The target was a halobacterial output domain-containing protein from Halobacteria, and the sequence used may represent just one domain of it. Its binding site was a largely helical surface bordered by loops, and the binder was a nanobody.

Target sequence: MNDLTDPRPPLPEWIVDVYEVLCDSCFNPVDEEDVQSVPREQALTVLLTDTDLSLEPEDADHALTRLLERGYFYSVDGELRVTSSETHV

Starting nanobody: EVQLVESGGRLVRTGGSLRLSCAASGSTSSIFIMGWFRQAPGKEREVVALINRGDGGTWHADFVKGRFTISRDNAKNTVYLQMNSLKPEDTAVYYCAAMLWGQTFNYWGQGTQVTVSS

The two are predicted to dock like this:
């Protein structure tokens, strides 16, 4: 998965904030059971309507793409899932 | 099951204002996000504005920023679109849509016609 060294710079803090928003709002919502997967469209609309992030659609799509590239999420048939720590070793 | 009913579309002059309403009924506790979409003749449907059921966060498309405002009245399960400074380019059928947890925009109203004359 990871090579012996990863030359890429760390994710910007605002993209880490996107990850946290998605985890709290889509996958572990306060008033619902833990959610295993969500449609990509739902994840993007969560990001666009979040009061703290204030993202434009291009920024939301970029952040999600970066999180997928870095393995924080993975996608199956347009559904996002959170990568477990077992698969991030 | 969710039903959405739009109202408020009509003919107005350039520069005028309208307020559209969308009343939701049925199993409304599962609604996660509501929004307004529009479709002009010969064009694809496009998102106009979105509102999150939880904290009330909103998003507006760039082509309506500063002119349109989405809002809600949770007591009435109703979402509004205040449309100011209307232009002929805003002429379209406006649709209310709802997204439930774990889904996409699967519930749609029948649409309400807005016509802006020169």
């Amino acid at each position: 998965m990871n090579d012996l060294t990863d030359p890429r710079p760390p994710l910007p803090e605002w993209i880490v904030d996107v990850y946290e928003v998605l985890c709290d709002s889509c996958f572990n919502p306060v008033d619902e059971e833990d959610v295993q997967s969500v449609p990509r469209e739902q994840a993007l609309t969560v990001l666009l309507t979040d009061t703290d992030l204030s993202l434009e659609p291009e920024d939301a799509d970029h952040a999600l793409t970066r999180l997928l590239e870095r393995g924080y999420f993975y996608s199956v048939d347009g559904e996002l899932r959170v990568t477990s720590s077992e698969t991030h070793v | 099951e969710v039903q959405l009913v739009e109202s408020g579309g009509r003919l107005v002059r350039t520069g005028g204002s309208l307020r559209l309403s969308c009343a939701a009924s049925g199993s409304t506790s599962s609604i996660f996000i509501m929004g307004w979409f529009r479709q002009a003749p010969g064009k694809e449907r496009e998102v106009v504005a979105l509102i999150n059921r939880g904290d009330g966060g909103t998003w507006h498309a760039d082509f309506v920023k500063g002119r349109f405002t989405i809002s809600r009245d949770n007591a009435k399960n109703t979402v509004y679109l205040q449309m100011n400074s209307l232009k002929p380019e805003d002429t379209a059928v406006y649709y209310c849509a709802a997204m439930l947890w774990g889904q996409t925009f699967n519930y749609w109203g029948q649409g309400t016609q807005v016509t802006v004359s020169s």

The target helix carrying E41, Q42, T45, V46, L48 and T49 ran through the site, with P29 and P39 toward one end and E56 and P57 toward the other. Numbering is sequential along each chain and follows no antibody scheme. Every structure and effect reported here came from a model's prediction and assessment of the interface, with nothing measured.

## L to Y at position 50

In the starting design, L50 of CDR2 only grazed target T45, L48 and T49. The tyrosine variant ranked far lower. It could not be placed reliably on the target, possibly because the space against the helix was too tight for a phenol ring.

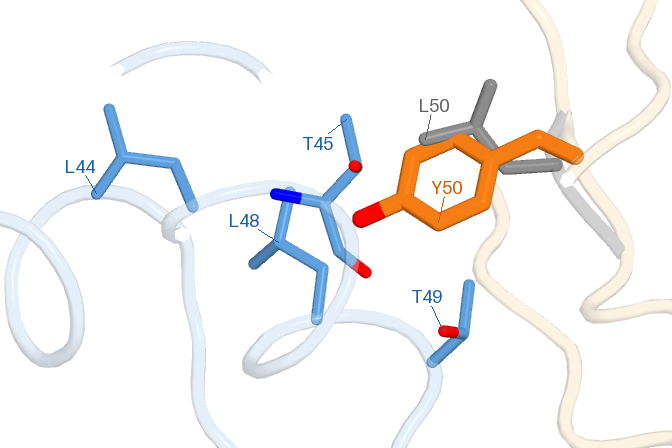
L to Y at position 50, overlaid on the earlier pose, with the old side chain in gray, the new one in orange and target L44, T45, L48 and T49 in blue. Throughout, dashed lines are the polar contacts of just the one model drawn; the text counts only contacts that most of the models share.

## N to Y at position 52

N52, also in CDR2, hydrogen-bonded to target T49. The calculation strongly disfavored tyrosine relative to the start and gave no dependable binding geometry. A long aromatic side chain probably could not reproduce the bond made by a compact amide.

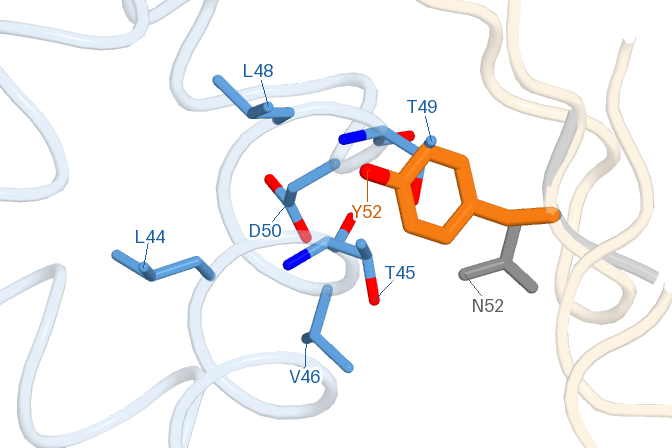
N to Y at position 52, overlaid on the earlier pose, near target T45, V46, L48, T49 and D50.

## W to L at position 59

The indole of CDR2 residue W59 lay against target L48 and P57. With leucine there, the variant ranked far worse than the start. Its placement was uncertain, but leucine presumably offered too little surface to span this nonpolar patch.

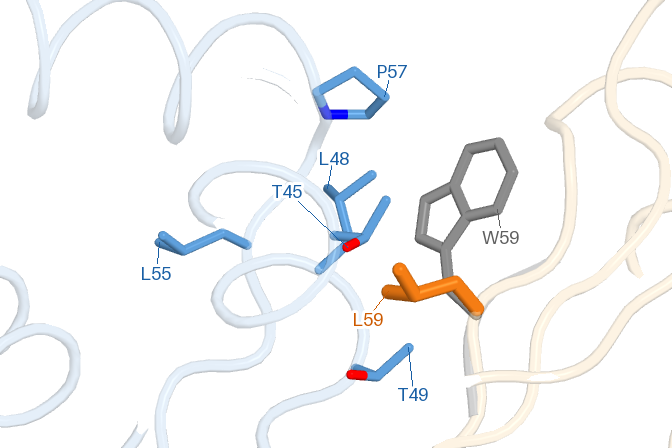
W to L at position 59, overlaid on the earlier pose, near target L48, L55 and P57.

## M to S at position 99

M99 in CDR3 rested against target E41 and Q42. Serine was expected to reduce affinity sharply from the starting level. No convincing complex emerged, perhaps because a short polar group could not reach the aliphatic stems of those target side chains.

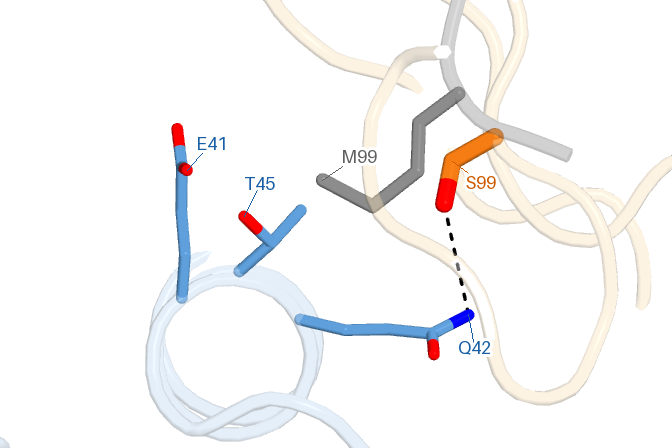
M to S at position 99, with target E41, Q42 and T45.

## G to Y at position 102

G102 in CDR3 used its backbone to hydrogen-bond with target Q42. Tyrosine ranked far lower than the starting glycine, and the model found no reliable docking arrangement. The loop may have needed glycine's backbone freedom or its close approach to the target.

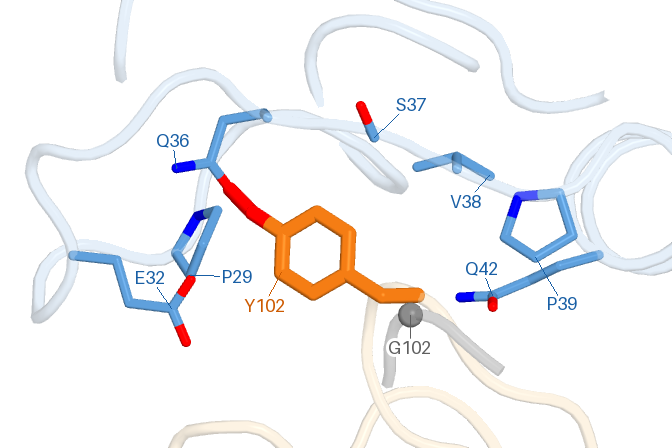
G to Y at position 102, with target residues including P29, E32, P39 and Q42.

## G to N at position 54

G54 in CDR2 had no consistent contact with the target. The asparagine variant ranked higher than the start and became the running best. N54 made no lasting contact either, although binder F105 now leaned on target T45. The effect may have been indirect, since local contacts did not explain it.

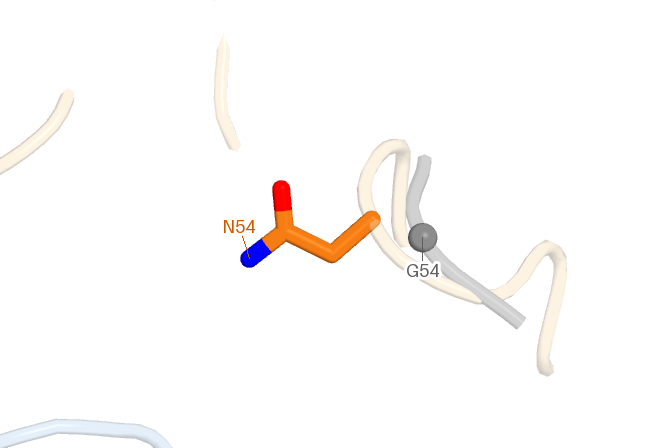
G to N at position 54, with no target residue near enough to show.

## G to A at position 102

This replacement added a methyl group to the glycine whose backbone bonded to target Q42. It ranked far worse than the running best and yielded no trustworthy pose. Since alanine and tyrosine both fared badly, the likely problem was having any side chain here at all.

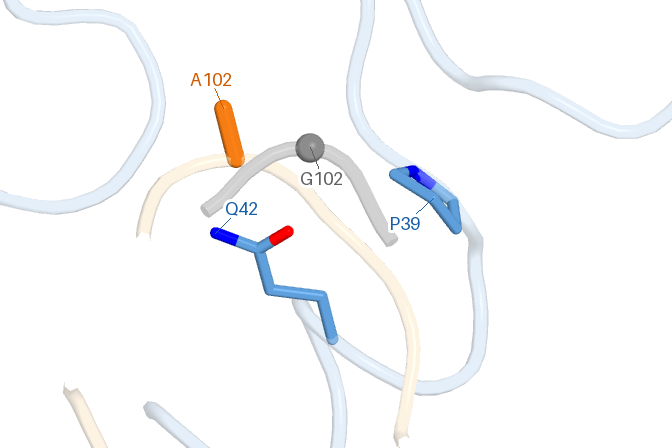
G to A at position 102, with target P39 and Q42.

## T to L at position 104

T104 in CDR3 sat against target P39 and E41. Leucine was heavily disfavored compared with the running best. The complex was too uncertain to read contacts from, but a larger, wholly nonpolar side chain may have fitted poorly beside the proline and the carboxylate.

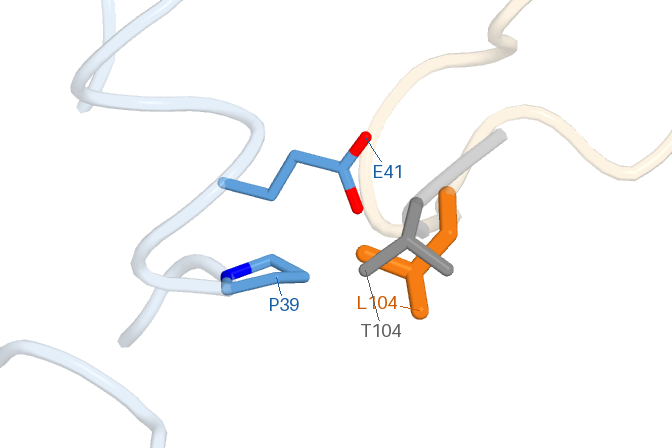
T to L at position 104, with target P39 and E41.

## D to S at position 55

D55 in CDR2 held a negative charge close to target D50. Serine was expected to enhance affinity, and it joined N54 in the running best. S55 lightly brushed target T49 and T51, while binder F105 lost its packing against T45. Relief of charge repulsion was the simplest explanation for the gain.

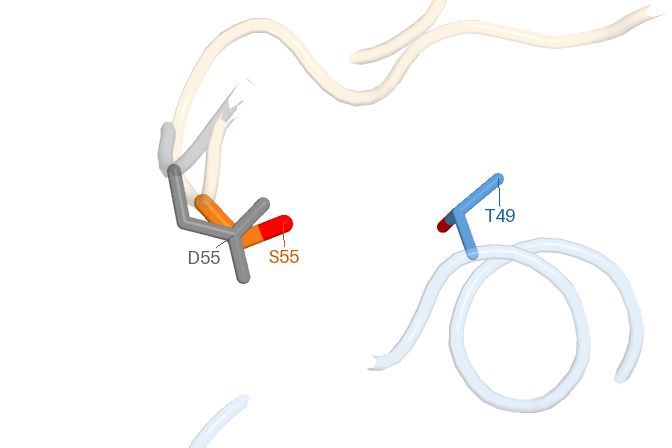
D to S at position 55, with target T49.

## F to Q at position 32

The ring of F32 in CDR1 covered target Q42 and V46. Glutamine ranked lower than the running best. Q32 hydrogen-bonded to target Q42 and the backbone of S25, and binder M99 and F105 gained packing against target T45. However, binder N52 lost its packing on T49, and the backbone bonds from binder L100 to Q42 and from F105 to E41 disappeared. The new polar contacts apparently did not make up for the ring and the interactions lost with it.

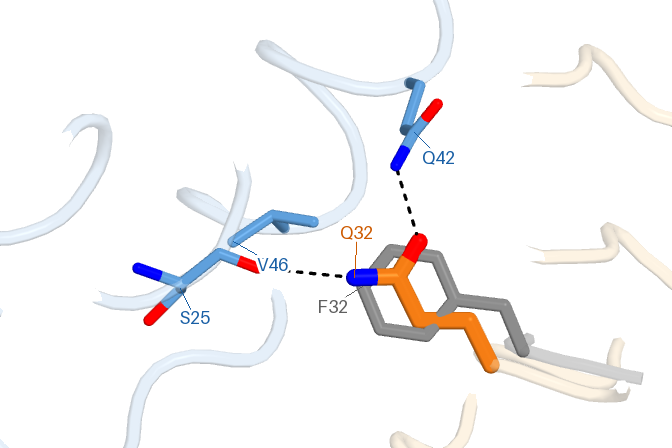
F to Q at position 32, with target S25, Q42 and V46.

## Q to M at position 103

Q103 in CDR3 made a backbone hydrogen bond to target Q42. The calculation disfavored methionine, leaving the running best unchanged. M103 kept that bond and binder W101 gained contact with target S25, but the backbone bond from binder F105 to target E41 was lost. The glutamine side chain may therefore have helped set the shape of the loop.

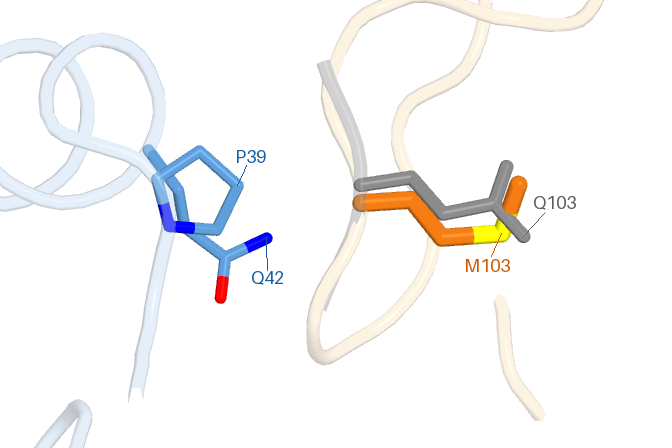
Q to M at position 103, with target P39 and Q42.

## W to Y at position 101

In the running best, W101 of CDR3 lay against target loop residues P29 and E32. Tyrosine ranked better and was carried forward with N54 and S55. Y101 kept the same partners, while the salt bridge between framework K65 and target E56 was lost. A smaller ring with a hydroxyl may have suited this partly polar edge, though the contacts gave no clear reason.

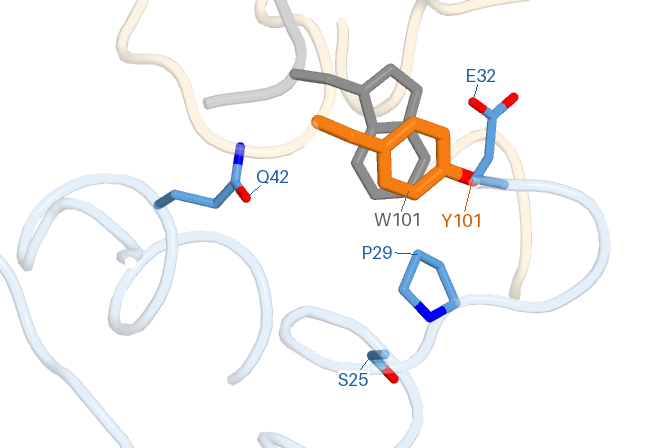
W to Y at position 101, with target S25, P29, E32 and Q42.

## R to L at position 53

R53 in CDR2 had no regular partner on the target. Leucine ranked about level with the running best and was not kept. It also stayed out of steady contact, suggesting that the positive charge here contributed little to the interface.

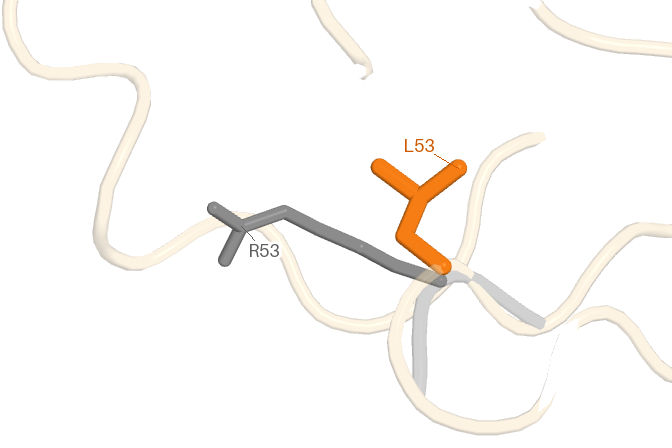
R to L at position 53, with no target residue near enough to show.

## T to V at position 58

T58 in CDR2 made only glancing contact with target L48 and T49. Valine was expected to leave affinity essentially unchanged, and the running best retained threonine. The same light contacts persisted with this similarly shaped side chain, so the hydroxyl seemed dispensable.

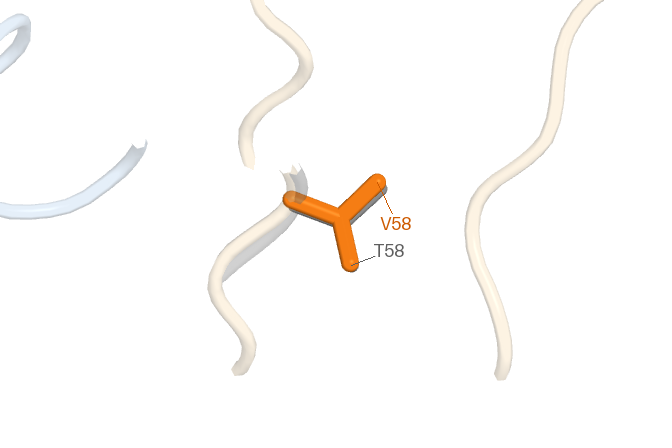
T to V at position 58, with no target residue drawn.

## L to G at position 50

By this stage, binder L50 was packed against target T45. Glycine ranked far lower than the running best, and its complex could not be modelled with confidence. Together with the tyrosine result, this suggested a space sized for a medium aliphatic side chain, which tyrosine overfilled and glycine left empty.

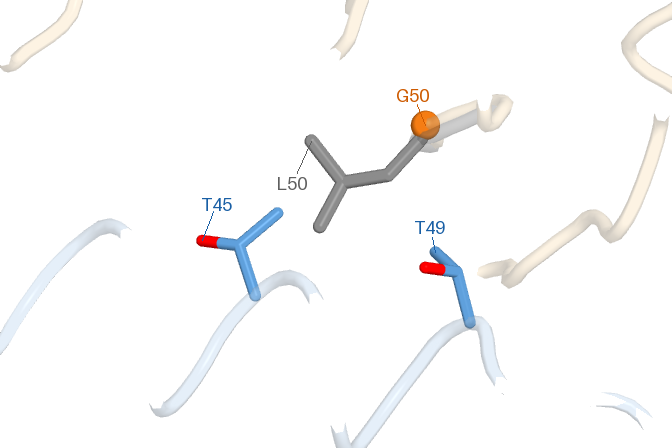
L to G at position 50, overlaid on the earlier pose, near target T45 and T49.

## T to G at position 104

Binder T104 still rested on target P39 and E41. Glycine was neither favored nor disfavored against the running best, so threonine stayed. G104 only skimmed those residues, implying that the packing was worth little and that leucine's earlier difficulty came from excess bulk.

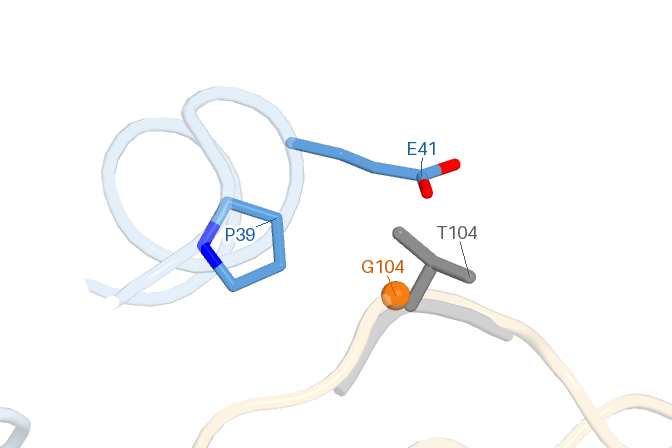
T to G at position 104, with target P39 and E41.

## W to M at position 59

Binder W59 continued to bridge target L48 and P57. The methionine variant ranked worse than the running best. M59 held on to L48 but not P57, and binder L50 lost its packing on target T45, as did F105 its backbone bond to E41. As with leucine, hydrophobicity alone seemed no substitute for the breadth of the indole.

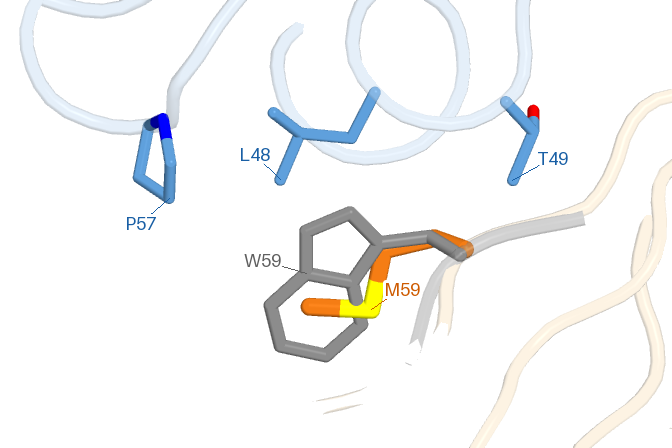
W to M at position 59, with target L48, T49 and P57.

## M to Y at position 99

Binder M99 remained tucked against target E41 and Q42. Tyrosine was expected to reduce affinity greatly relative to the running best, and no credible pose was obtained. With both a small polar residue and a rigid aromatic disfavored, methionine's combination of reach, flexibility and nonpolar character probably mattered.

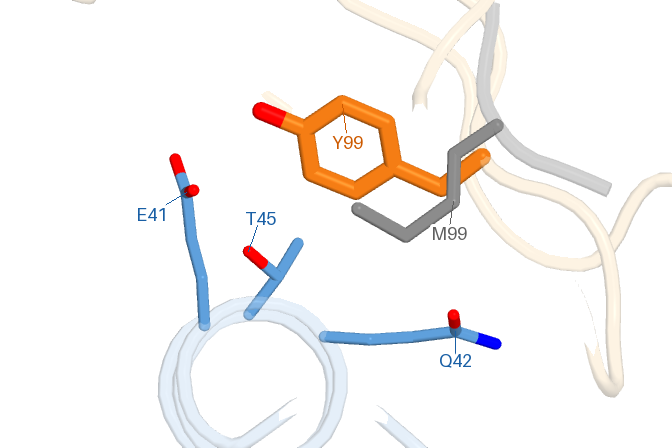
M to Y at position 99, with target E41, Q42 and T45.

## N to S at position 52

Binder N52 both hydrogen-bonded to target T49 and pressed against it. Serine ranked far worse than the running best. S52 lost the bond and retained only a faint contact with T49. It was probably too short where tyrosine had been too large, leaving asparagine as the best match tested.

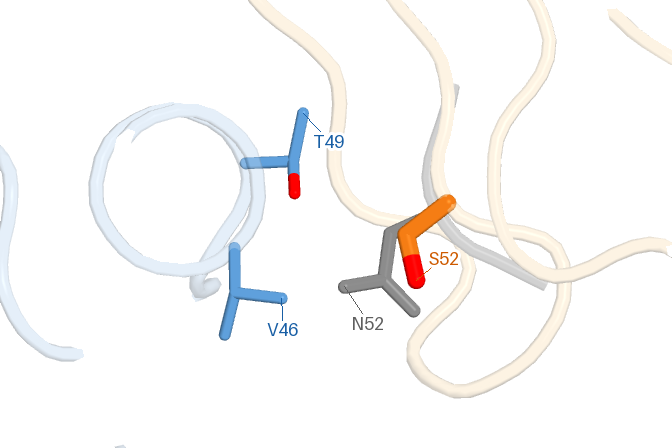
N to S at position 52, with target V46 and T49.

## The overall best design

The highest-ranked design combined G to N at position 54, D to S at position 55 and W to Y at position 101.

Final nanobody: EVQLVESGGRLVRTGGSLRLSCAASGSTSSIFIMGWFRQAPGKEREVVALINRNSGGTWHADFVKGRFTISRDNAKNTVYLQMNSLKPEDTAVYYCAAMLYGQTFNYWGQGTQVTVSS

It ranked far higher than the start, and its interface was predicted with moderate confidence. In this model, binder S55 hydrogen-bonded to the backbone of target T49, and binder I33 lay against target T45 and V46. Framework D62 remained near the like-charged target E56, a pairing that no variant tested.

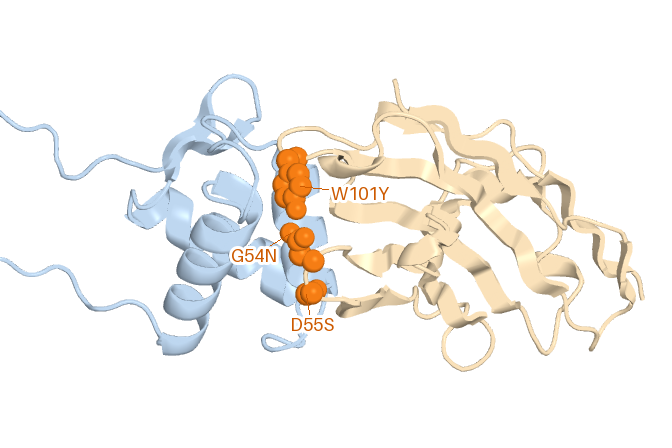
The whole final complex, with the target in pale blue, the binder in pale orange and the side chains that differ from the start as orange spheres.

## What this target wants from a binder

The predictions favored a CDR3 that presented its backbone to the target, with positions 100, 102 and 103 bonding to Q42 and position 105 to E41. Within that loop they preferred flexible methionine at 99, tyrosine over tryptophan at 101, glycine at 102, glutamine over methionine at 103 and a small residue at 104.

Along the target helix, they favored closely fitted binder side chains: phenylalanine at 32 over Q42 and V46, a medium aliphatic residue at 50 against T45, asparagine at 52 bonding to T49, and a broad indole at 59 across L48 and P57. A small neutral polar residue suited binder position 55, and asparagine was preferred to glycine at 54 for unclear reasons. Positions 53 and 58 tolerated the replacements tried.

The calculations argued against an acidic residue near target D50, a side chain at binder position 102, extra bulk at 104, marked size changes at 50, 52 or 99, and loss of the aromatic rings at 32 and 59.